The target was a phage-related protein from Nocardia, possibly a single domain of it.

Target sequence: MPRWAIVVEQTTGFGDSKTWSPKILTEVMGTREQALAKVPDLVSKFIPDHPKLISRRTLLRDGDTFMLIAKGWSDEYHCLFRVWEVLSDSENHPDRVRDKRASR

Starting nanobody (VHH), numbered sequentially along the chain: QVQLVESGGGLVQAGGSLRLSCAASGFTNPIYAMGWYRQAPGKEREFVAAIVVSNGDTYYADSVKGRFTISRDNAKNTVYLQMNSLKPEDTAVYYCAVQELLDTDTPRYKMYWGQGTQVTVSS

Modelled complex:
Amino acid sequence: MPRWAIVVEQTTGFGDSKTWSPKILTEVMGTREQALAKVPDLVSKFIPDHPKLISRRTLLRDGDTFMLIAKGWSDEYHCLFRVWEVLSDSENHPDRVRDKRASR
Amino acid sequence: QVQLVESGGGLVQAGGSLRLSCAASGFTNPIYAMGWYRQAPGKEREFVAAIVVSNGDTYYADSVKGRFTISRDNAKNTVYLQMNSLKPEDTAVYYCAVQELLDTDTPRYKMYWGQGTQVTVSS
Repeated sequence: MPRWAIVVEQTTGFGDSKTWSPKILTEVMGTREQALAKVPDLVSKFIPDHPKLISRRTLLRDGDTFMLIAKGWSDEYHCLFRVWEVLSDSENHPDRVRDKRASR
Repeated sequence: QVQLVESGGGLVQAGGSLRLSCAASGFTNPIYAMGWYRQAPGKEREFVAAIVVSNGDTYYADSVKGRFTISRDNAKNTVYLQMNSLKPEDTAVYYCAVQELLDTDTPRYKMYWGQGTQVTVSS
């Protein structure tokens, strides 16, 4: 089955260390459409790193891309949400390695 | 009905101090944050300071850090702004702002504003 990541890009960090960076929110095994169907609920509940005091949230959609505009008490930030196909992952699952003991 | 009652403004010499207060009443949902904005003639309204009700976290505009202190009286739903080392640049109408939390699930908020109190700092 294809593996999909729902990724948020947002401003993270503090002061001079603020940067635009991605983060995987969750993964979906199945179709791209199944992953996209989960995005509206995830965005509606998402609390961005900035601004620290949110006074207004606006959720926007353009095709398969979602944007959250978060207006704060003094500033405004946005977050982008996209679905990406996971092509590879170098990390092994330790529990799978341990659970193979019975089949040896 | 929601009411915000501001007090404590006035005329003061540079280097002096003032203490603003804002008493909030009539809210049917929890107050999330309370604070202050200000507006000088010919300028846009700007953030001054805020306090989060649930945990007491405070936030300040860079221009007032170290000179202004925000605090809150939980028993009275009253927020205070202690303004020390006042400068002519602090001259403005100061507005109390209160943020009501309407819904925690898909967070929704409503902002309320006081009528403003004049602070004038003479040189």

All structures and binding effects described here were computed predictions rather than measurements.

## Round 1: A50F and Y59G

Both mutations fell in the binder's CDR2, where Ala50 lay against target Trp73 and Tyr59 against target Lys52 and Leu53. With A50F and Y59G introduced, the predicted verdict for binding was severe impairment, and the starting design remained the incumbent.

The variant could not be placed reliably on the target. Phenylalanine may have crowded the tryptophan, while glycine left no side chain to meet Lys52 and Leu53.

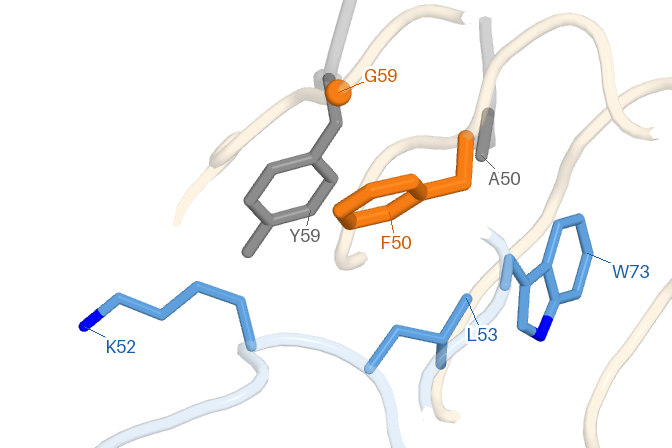
A50F and Y59G beside target Lys52, Leu53 and Trp73, with old side chains in gray, new ones in orange and target residues in blue. Only one of the repeated predictions is pictured each time, with dashes for its possible hydrogen bonds; the text goes by what most predictions agree on, which may be fewer bonds.

## Round 2: M34F and G35Y

Met34 and Gly35, in the binder's CDR1, only grazed target Trp73. The predicted interaction between the target and the M34F/G35Y variant suffered badly, and the incumbent stayed.

No dependable pose emerged. Position 34 usually points into a nanobody's core, so the two rings could have disturbed the fold or taken up space that Trp73 needed.

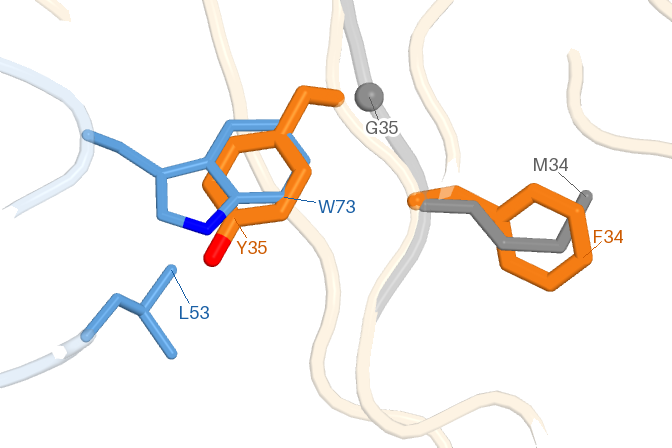
G35Y and M34F near target Leu53 and Trp73, with the variant laid onto the earlier design's pose.

## Round 3: A50V and Y59V

Valine replaced both binder Ala50, next to target Trp73, and binder Tyr59, next to target Lys52 and Leu53. The predicted outcome was a large loss of affinity, and the pair was dropped.

The pose was again uncertain. Even a small branched side chain may have been too much at position 50, although the loss of Tyr59 could also have contributed.

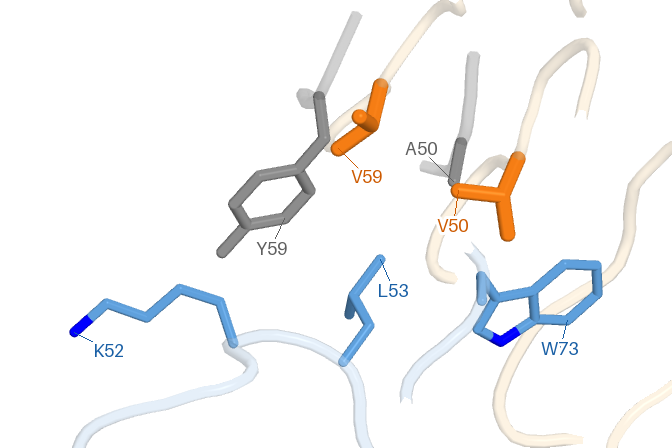
A50V and Y59V with target Lys52, Leu53 and Trp73.

## Round 4: A50M and M111L

Binder Ala50 touched target Trp73, and Met111 in CDR3 touched both that tryptophan and target Ser55. Introducing A50M and M111L severely impaired predicted binding, so the starting design was kept.

The model settled on no convincing arrangement. A third larger residue at position 50 had now fared poorly with Tyr59 intact this time, suggesting limited room beside Trp73. The effect of Leu111 could not be separated out.

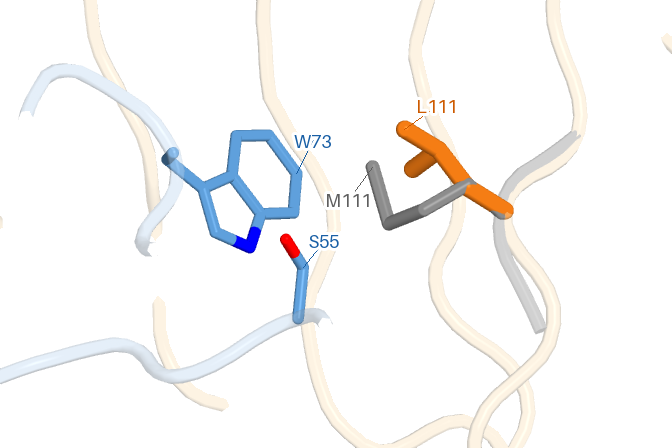
M111L near target Ser55 and Trp73, with the variant laid onto the earlier design's pose.

## Round 5: T104K and T106Y

In the binder's CDR3, Thr104 had no lasting contact with the target, and Thr106 rested on Ser44 in a target helix. The predicted interaction with the T104K/T106Y variant benefited, and it became the incumbent.

Tyr106 hydrogen-bonded to target Asp41 and lay along Asp41, Ser44 and Lys45, while binder Pro107 also reached Lys45. Lys104 still made no steady contact. The tyrosine's reach along the helix was the likelier explanation, though it was not tested alone.

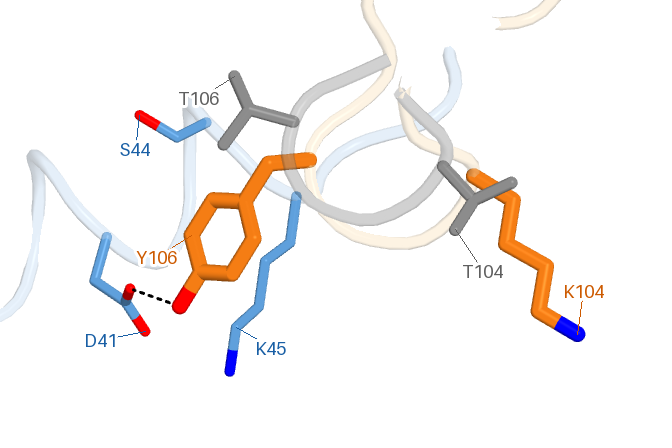
T106Y and T104K with target Asp41, Ser44 and Lys45.

## Round 6: D105T and M111K

Binder Asp105 only brushed target Ser44 and Lys45, while binder Met111 sat against target Ser55 and Trp73. For D105T with M111K, the predicted outcome was a gain of affinity, and both were carried forward.

Thr105 settled against Lys45. Lys111 kept the Trp73 contact but not the one with Ser55, and binder Val52 lost touch with target Leu53. A lysine can lay its aliphatic stem on an indole ring while keeping its charge solvated, which may have suited this spot. Either mutation could have supplied the gain.

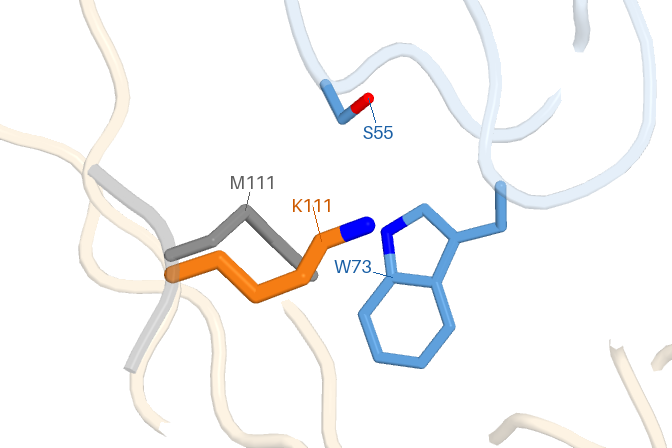
M111K with target Ser55 and Trp73.

## Round 7: A33H and A50V

The binder's Ala33 in CDR1 and Ala50 in CDR2 both bordered target Trp73. With A33H and A50V introduced, the computed verdict was severe impairment of binding, and the round 6 design stayed on.

No trustworthy pose was found, as with every enlargement of Ala50. The two alanines probably left a hollow for the indole, but A50V's presence meant that histidine's own effect remained unknown.

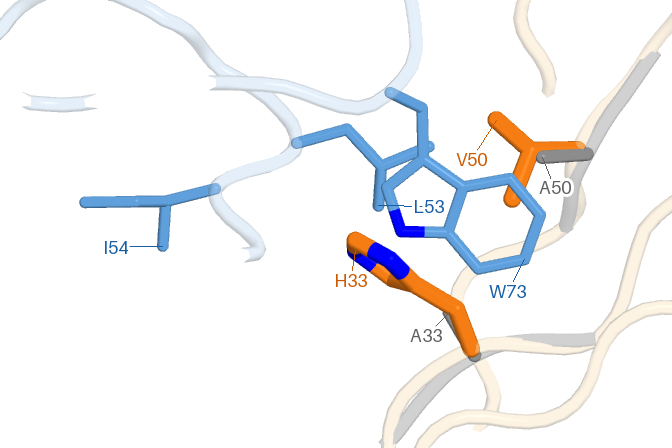
A33H and A50V near target Leu53, Ile54 and Trp73, with the variant laid onto the earlier design's pose.

## Round 8: Y106F and Y109R

Binder Tyr106 hydrogen-bonded to target Asp41 and covered Ser44 and Lys45, and binder Tyr109 leaned on target Ile54. The modelled interaction with the Y106F/Y109R variant suffered heavily, leaving the incumbent in place.

Phe106 moved off the helix to target Ile47 and Arg57, and Arg109 ended up against target Arg56. Binder Gln99 switched its backbone hydrogen bond from target Ile54 to Ser55 and stopped leaning on Trp73, while binder Pro107 lost target Ile47. The missing hydroxyl and repulsion between the arginines plausibly combined to shift CDR3.

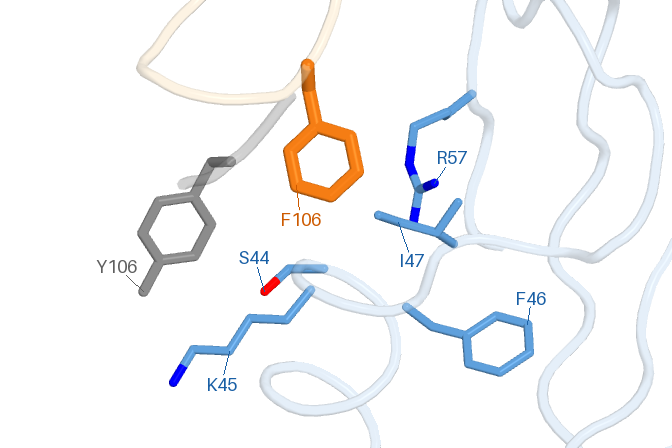
Y106F with target Ser44, Lys45, Phe46, Ile47 and Arg57, with the old binder laid onto the new pose.

## Round 9: M34P and P107D

Binder Met34 was at the fringe of target Trp73, whereas binder Pro107 nestled against target Lys45, Ile47 and Arg57. The prediction for M34P with P107D was a large loss of affinity, and neither was kept.

The complex could not be modelled with confidence. Proline may have broken the strand at position 34, and aspartate, despite the positive charges nearby, would have lacked Pro107's rigidity and nonpolar surface.

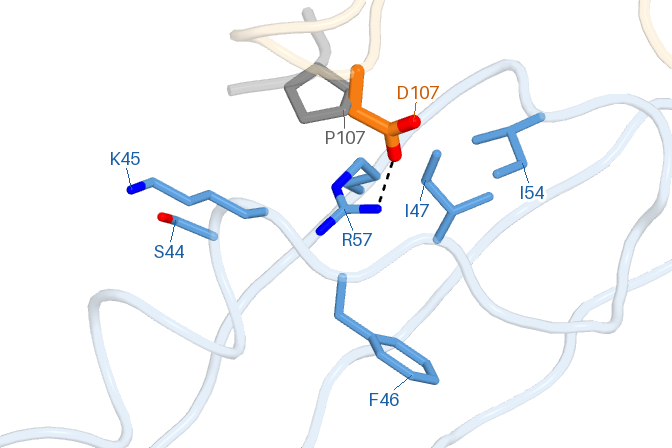
P107D with target Ser44, Lys45, Phe46, Ile47, Ile54 and Arg57.

## Round 10: Y32N and Y59L

In the incumbent, CDR1's Tyr32 touched target Leu53 and CDR2's Tyr59 touched target Lys52. Introducing Y32N and Y59L improved predicted binding, and this variant took over as the incumbent.

Leu59 met both Lys52 and Leu53, while Asn32 only skimmed Leu53. Binder Ala33 gained contact with Leu53, and binder Tyr109 with target Arg57. Leucine may have fitted the nonpolar parts of this target loop more snugly, though the smaller residue at 32 could also have helped.

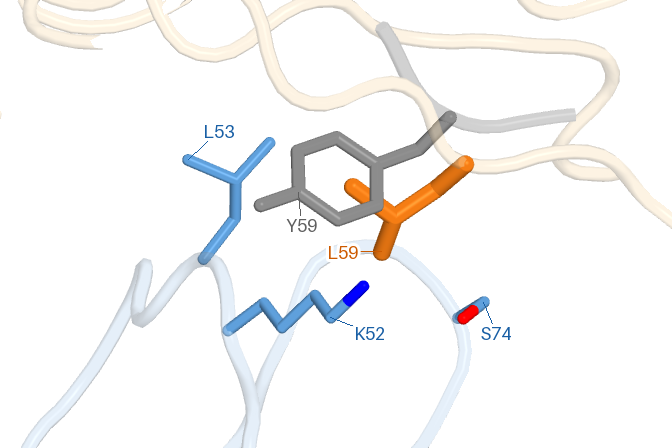
Y59L with target Lys52, Leu53 and Ser74.

## Round 11: Y106D and K111M

Binder Tyr106 spanned target Asp41, Ser44 and Lys45, with a hydrogen bond to Asp41, and binder Lys111 lay on target Trp73. The predicted interaction with the Y106D/K111M variant suffered greatly, so the round 10 design was retained.

Asp106 made only a glancing contact with Ser44, and Met111 stayed on Trp73. Binder Pro107 picked up Lys45, but binder Leu59 lost target Lys52, and binder Gln99 lost its Ser55 contact and its hydrogen bond to Trp73. Aspartate was probably too short to cover the helix and the wrong charge to approach Asp41.

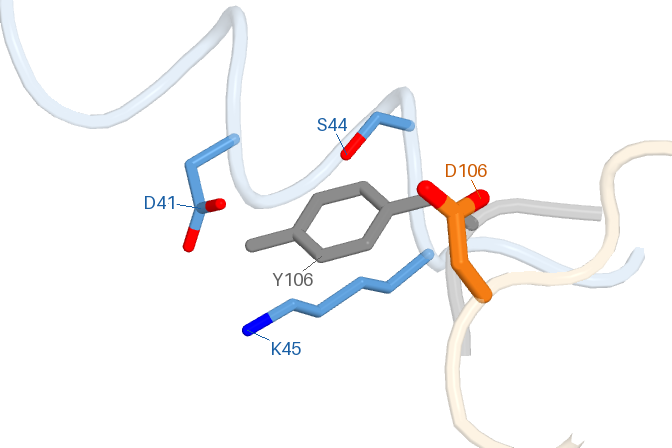
Y106D with target Asp41, Ser44 and Lys45.

## Round 12: L59Y and K111M

These mutations restored two starting residues, replacing binder Leu59, on target Lys52 and Leu53, and binder Lys111, on target Trp73. The predicted outcome was a loss of affinity, and the incumbent held.

Both restored residues touched the same partners as those they replaced. However, binder Gln99 again lost target Ser55 and its hydrogen bond to Trp73, binder Tyr109 lost Ser55, and binder Pro107 gained target Lys45. Lys111 may have helped position Gln99 in this background, although the starting design had formed that bond with methionine present.

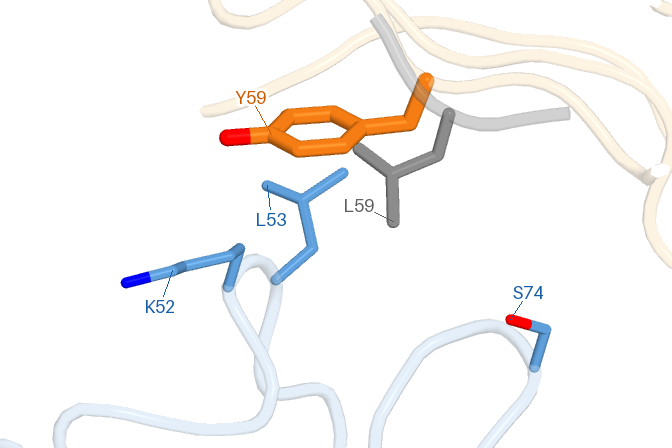
L59Y with target Lys52, Leu53 and Ser74.

## Round 13: L59A and T105V

Binder Leu59 covered target Lys52 and Leu53, and binder Thr105 rested on target Lys45. With L59A and T105V introduced, the predicted verdict for binding was impairment, and both were discarded.

Ala59 had no stable contact, and Val105 barely reached Ser44 and Lys45. Alanine was presumably too short for the loop. Valine closely resembles threonine in shape, so its looser contact hinted that the hydroxyl mattered.

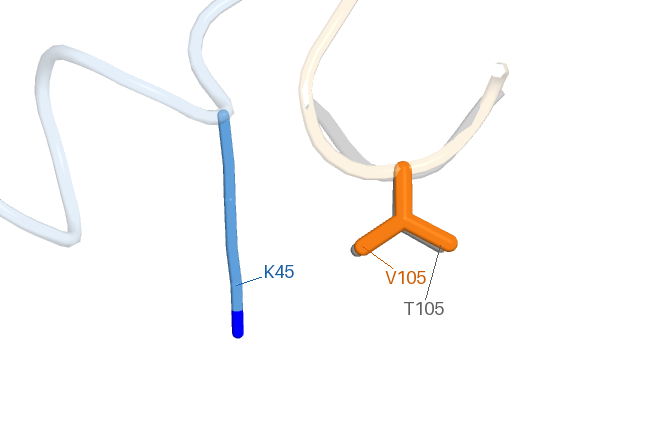
T105V with target Lys45.

## Round 14: Q99N and T105Y

Gln99, in the binder's CDR3, hydrogen-bonded to target Trp73 and the backbone of target Ile54, and pressed against Ser55 and Trp73. Binder Thr105 touched target Lys45. The computed interaction with the Q99N/T105Y variant suffered badly, and the incumbent was unchanged.

Asn99 kept the Ile54 bond and still touched Trp73, but lost Ser55 and the bond to the tryptophan. Tyr105 hardly met Lys45, binder Pro107 gained it, and binder Leu59 lost target Lys52. One methylene shorter than glutamine, asparagine apparently could not bridge both hydrogen-bond partners.

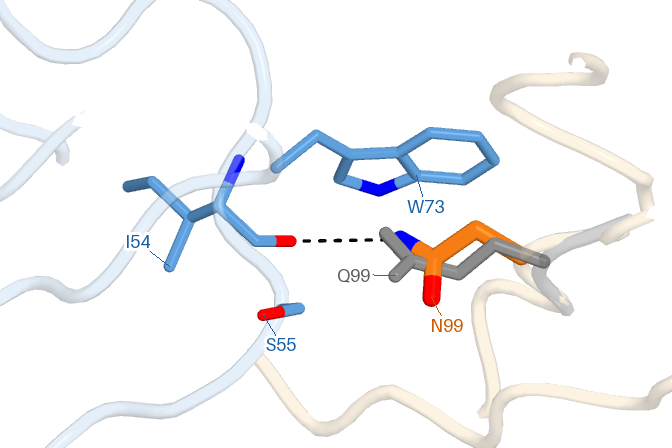
Q99N with target Ile54, Ser55 and Trp73.

## Round 15: A97F and Y109F

In the binder's CDR3, Ala97 adjoined target Trp73, and Tyr109 lay across target Ile54, Ser55 and Arg57. A large loss of affinity was predicted for A97F with Y109F, and the pair was not adopted.

Phe97 touched target Leu53 instead, and Phe109 retained only Ile54. Binder Ala33 lost Trp73, and in the framework Tyr37 lost its hydrogen bond to the Trp73 backbone and Phe47 lost target Ser74. The new ring at 97 likely displaced the tryptophan, obscuring any separate cost of removing Tyr109's hydroxyl.

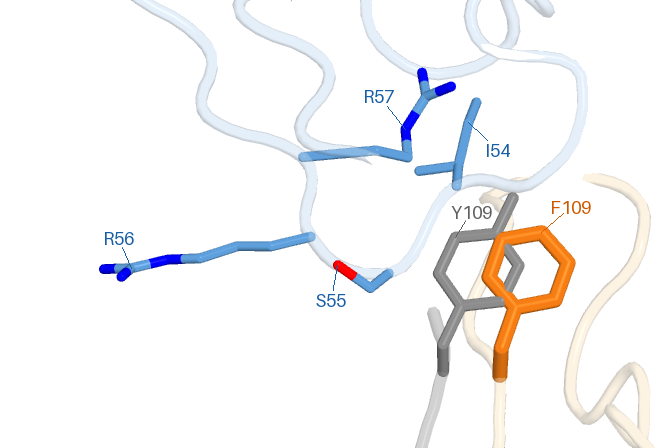
Y109F with target Ile54, Ser55, Arg56 and Arg57.

## Round 16: P107Y and K111F

Binder Pro107 sat against target Ile47 and Arg57, and binder Lys111 against target Trp73. Introducing P107Y and K111F severely impaired predicted binding, so the incumbent remained.

Both rings kept those partners, with Tyr107 adding target Lys45 and Phe111 adding target Ser55. Elsewhere, binder Leu59 lost Lys52, Gln99 lost Ser55, and Tyr106 no longer lay against Asp41. The added bulk, or the loss of proline's stiffness, may have pushed neighbouring residues out of position.

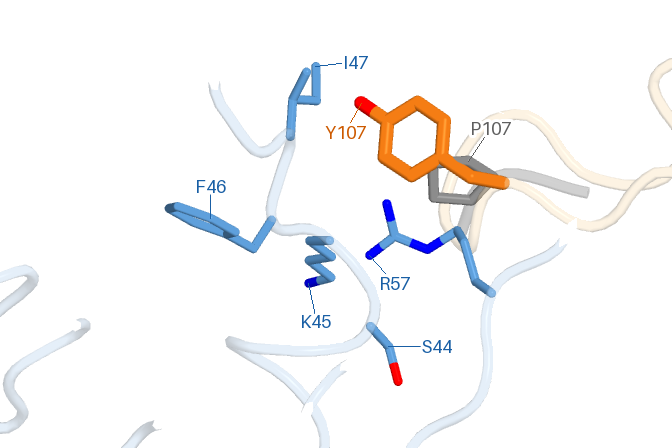
P107Y with target Ser44, Lys45, Phe46, Ile47 and Arg57.

## Round 17: V52T and Y106F

Val52 in the binder's CDR2 touched target Leu53, while binder Tyr106 hydrogen-bonded to target Asp41 and lay along the helix. The predicted interaction with the V52T/Y106F variant suffered, and the incumbent stood.

Thr52 only grazed Leu53, and binder Leu59 lost target Lys52. Phe106 stayed on Ser44 and Lys45 but lost Asp41 entirely. As in round 8, this pointed to the tyrosine hydroxyl, though a polar threonine beside Leu53 may have shared the blame.

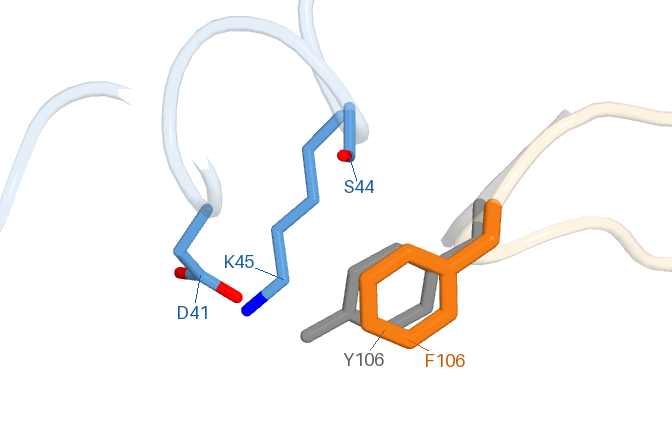
Y106F with target Asp41, Ser44 and Lys45.

## The best design and what the predictions favored

The best design came from round 10 and carried Y32N, Y59L, T104K, D105T, T106Y and M111K. It had a confidently modelled interface and was predicted to bind far better than the start.

Final sequence: QVQLVESGGGLVQAGGSLRLSCAASGFTNPINAMGWYRQAPGKEREFVAAIVVSNGDTLYADSVKGRFTISRDNAKNTVYLQMNSLKPEDTAVYYCAVQELLDKTYPRYKKYWGQGTQVTVSS

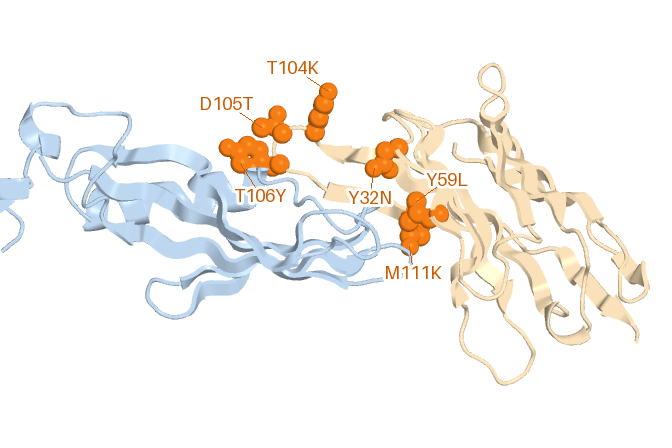
The whole final complex, with the target in pale blue, the binder in pale orange and side chains that differ from the start as orange spheres.

Above all, the predictions favored room for target Trp73. Binder Ala33, Ala50 and Ala97 lined its pocket with small side chains, alongside framework Tyr37 and Phe47 and the lysine at 111. Glutamine at 99 had the length to hydrogen-bond to both Trp73 and the Ile54 backbone.

Around that centre, the target's Lys52 and Leu53 suited aliphatic binder residues, Val52 and Leu59. The target helix favored tyrosine at 106, whose hydroxyl reached Asp41, with threonine at 105 against Lys45. Binder Pro107 and Tyr109 covered target Ile47, Ile54, Ser55 and Arg57.

The predictions argued against enlarging the pocket alanines, altering Met34 or Gly35, shortening Gln99, trimming position 59 to alanine, replacing Pro107, removing Tyr106's hydroxyl, and placing a positive charge at 109 near target Arg56. Because mutations always came in pairs, these preferences were inferences, best supported at positions 50 and 106, where several variants agreed.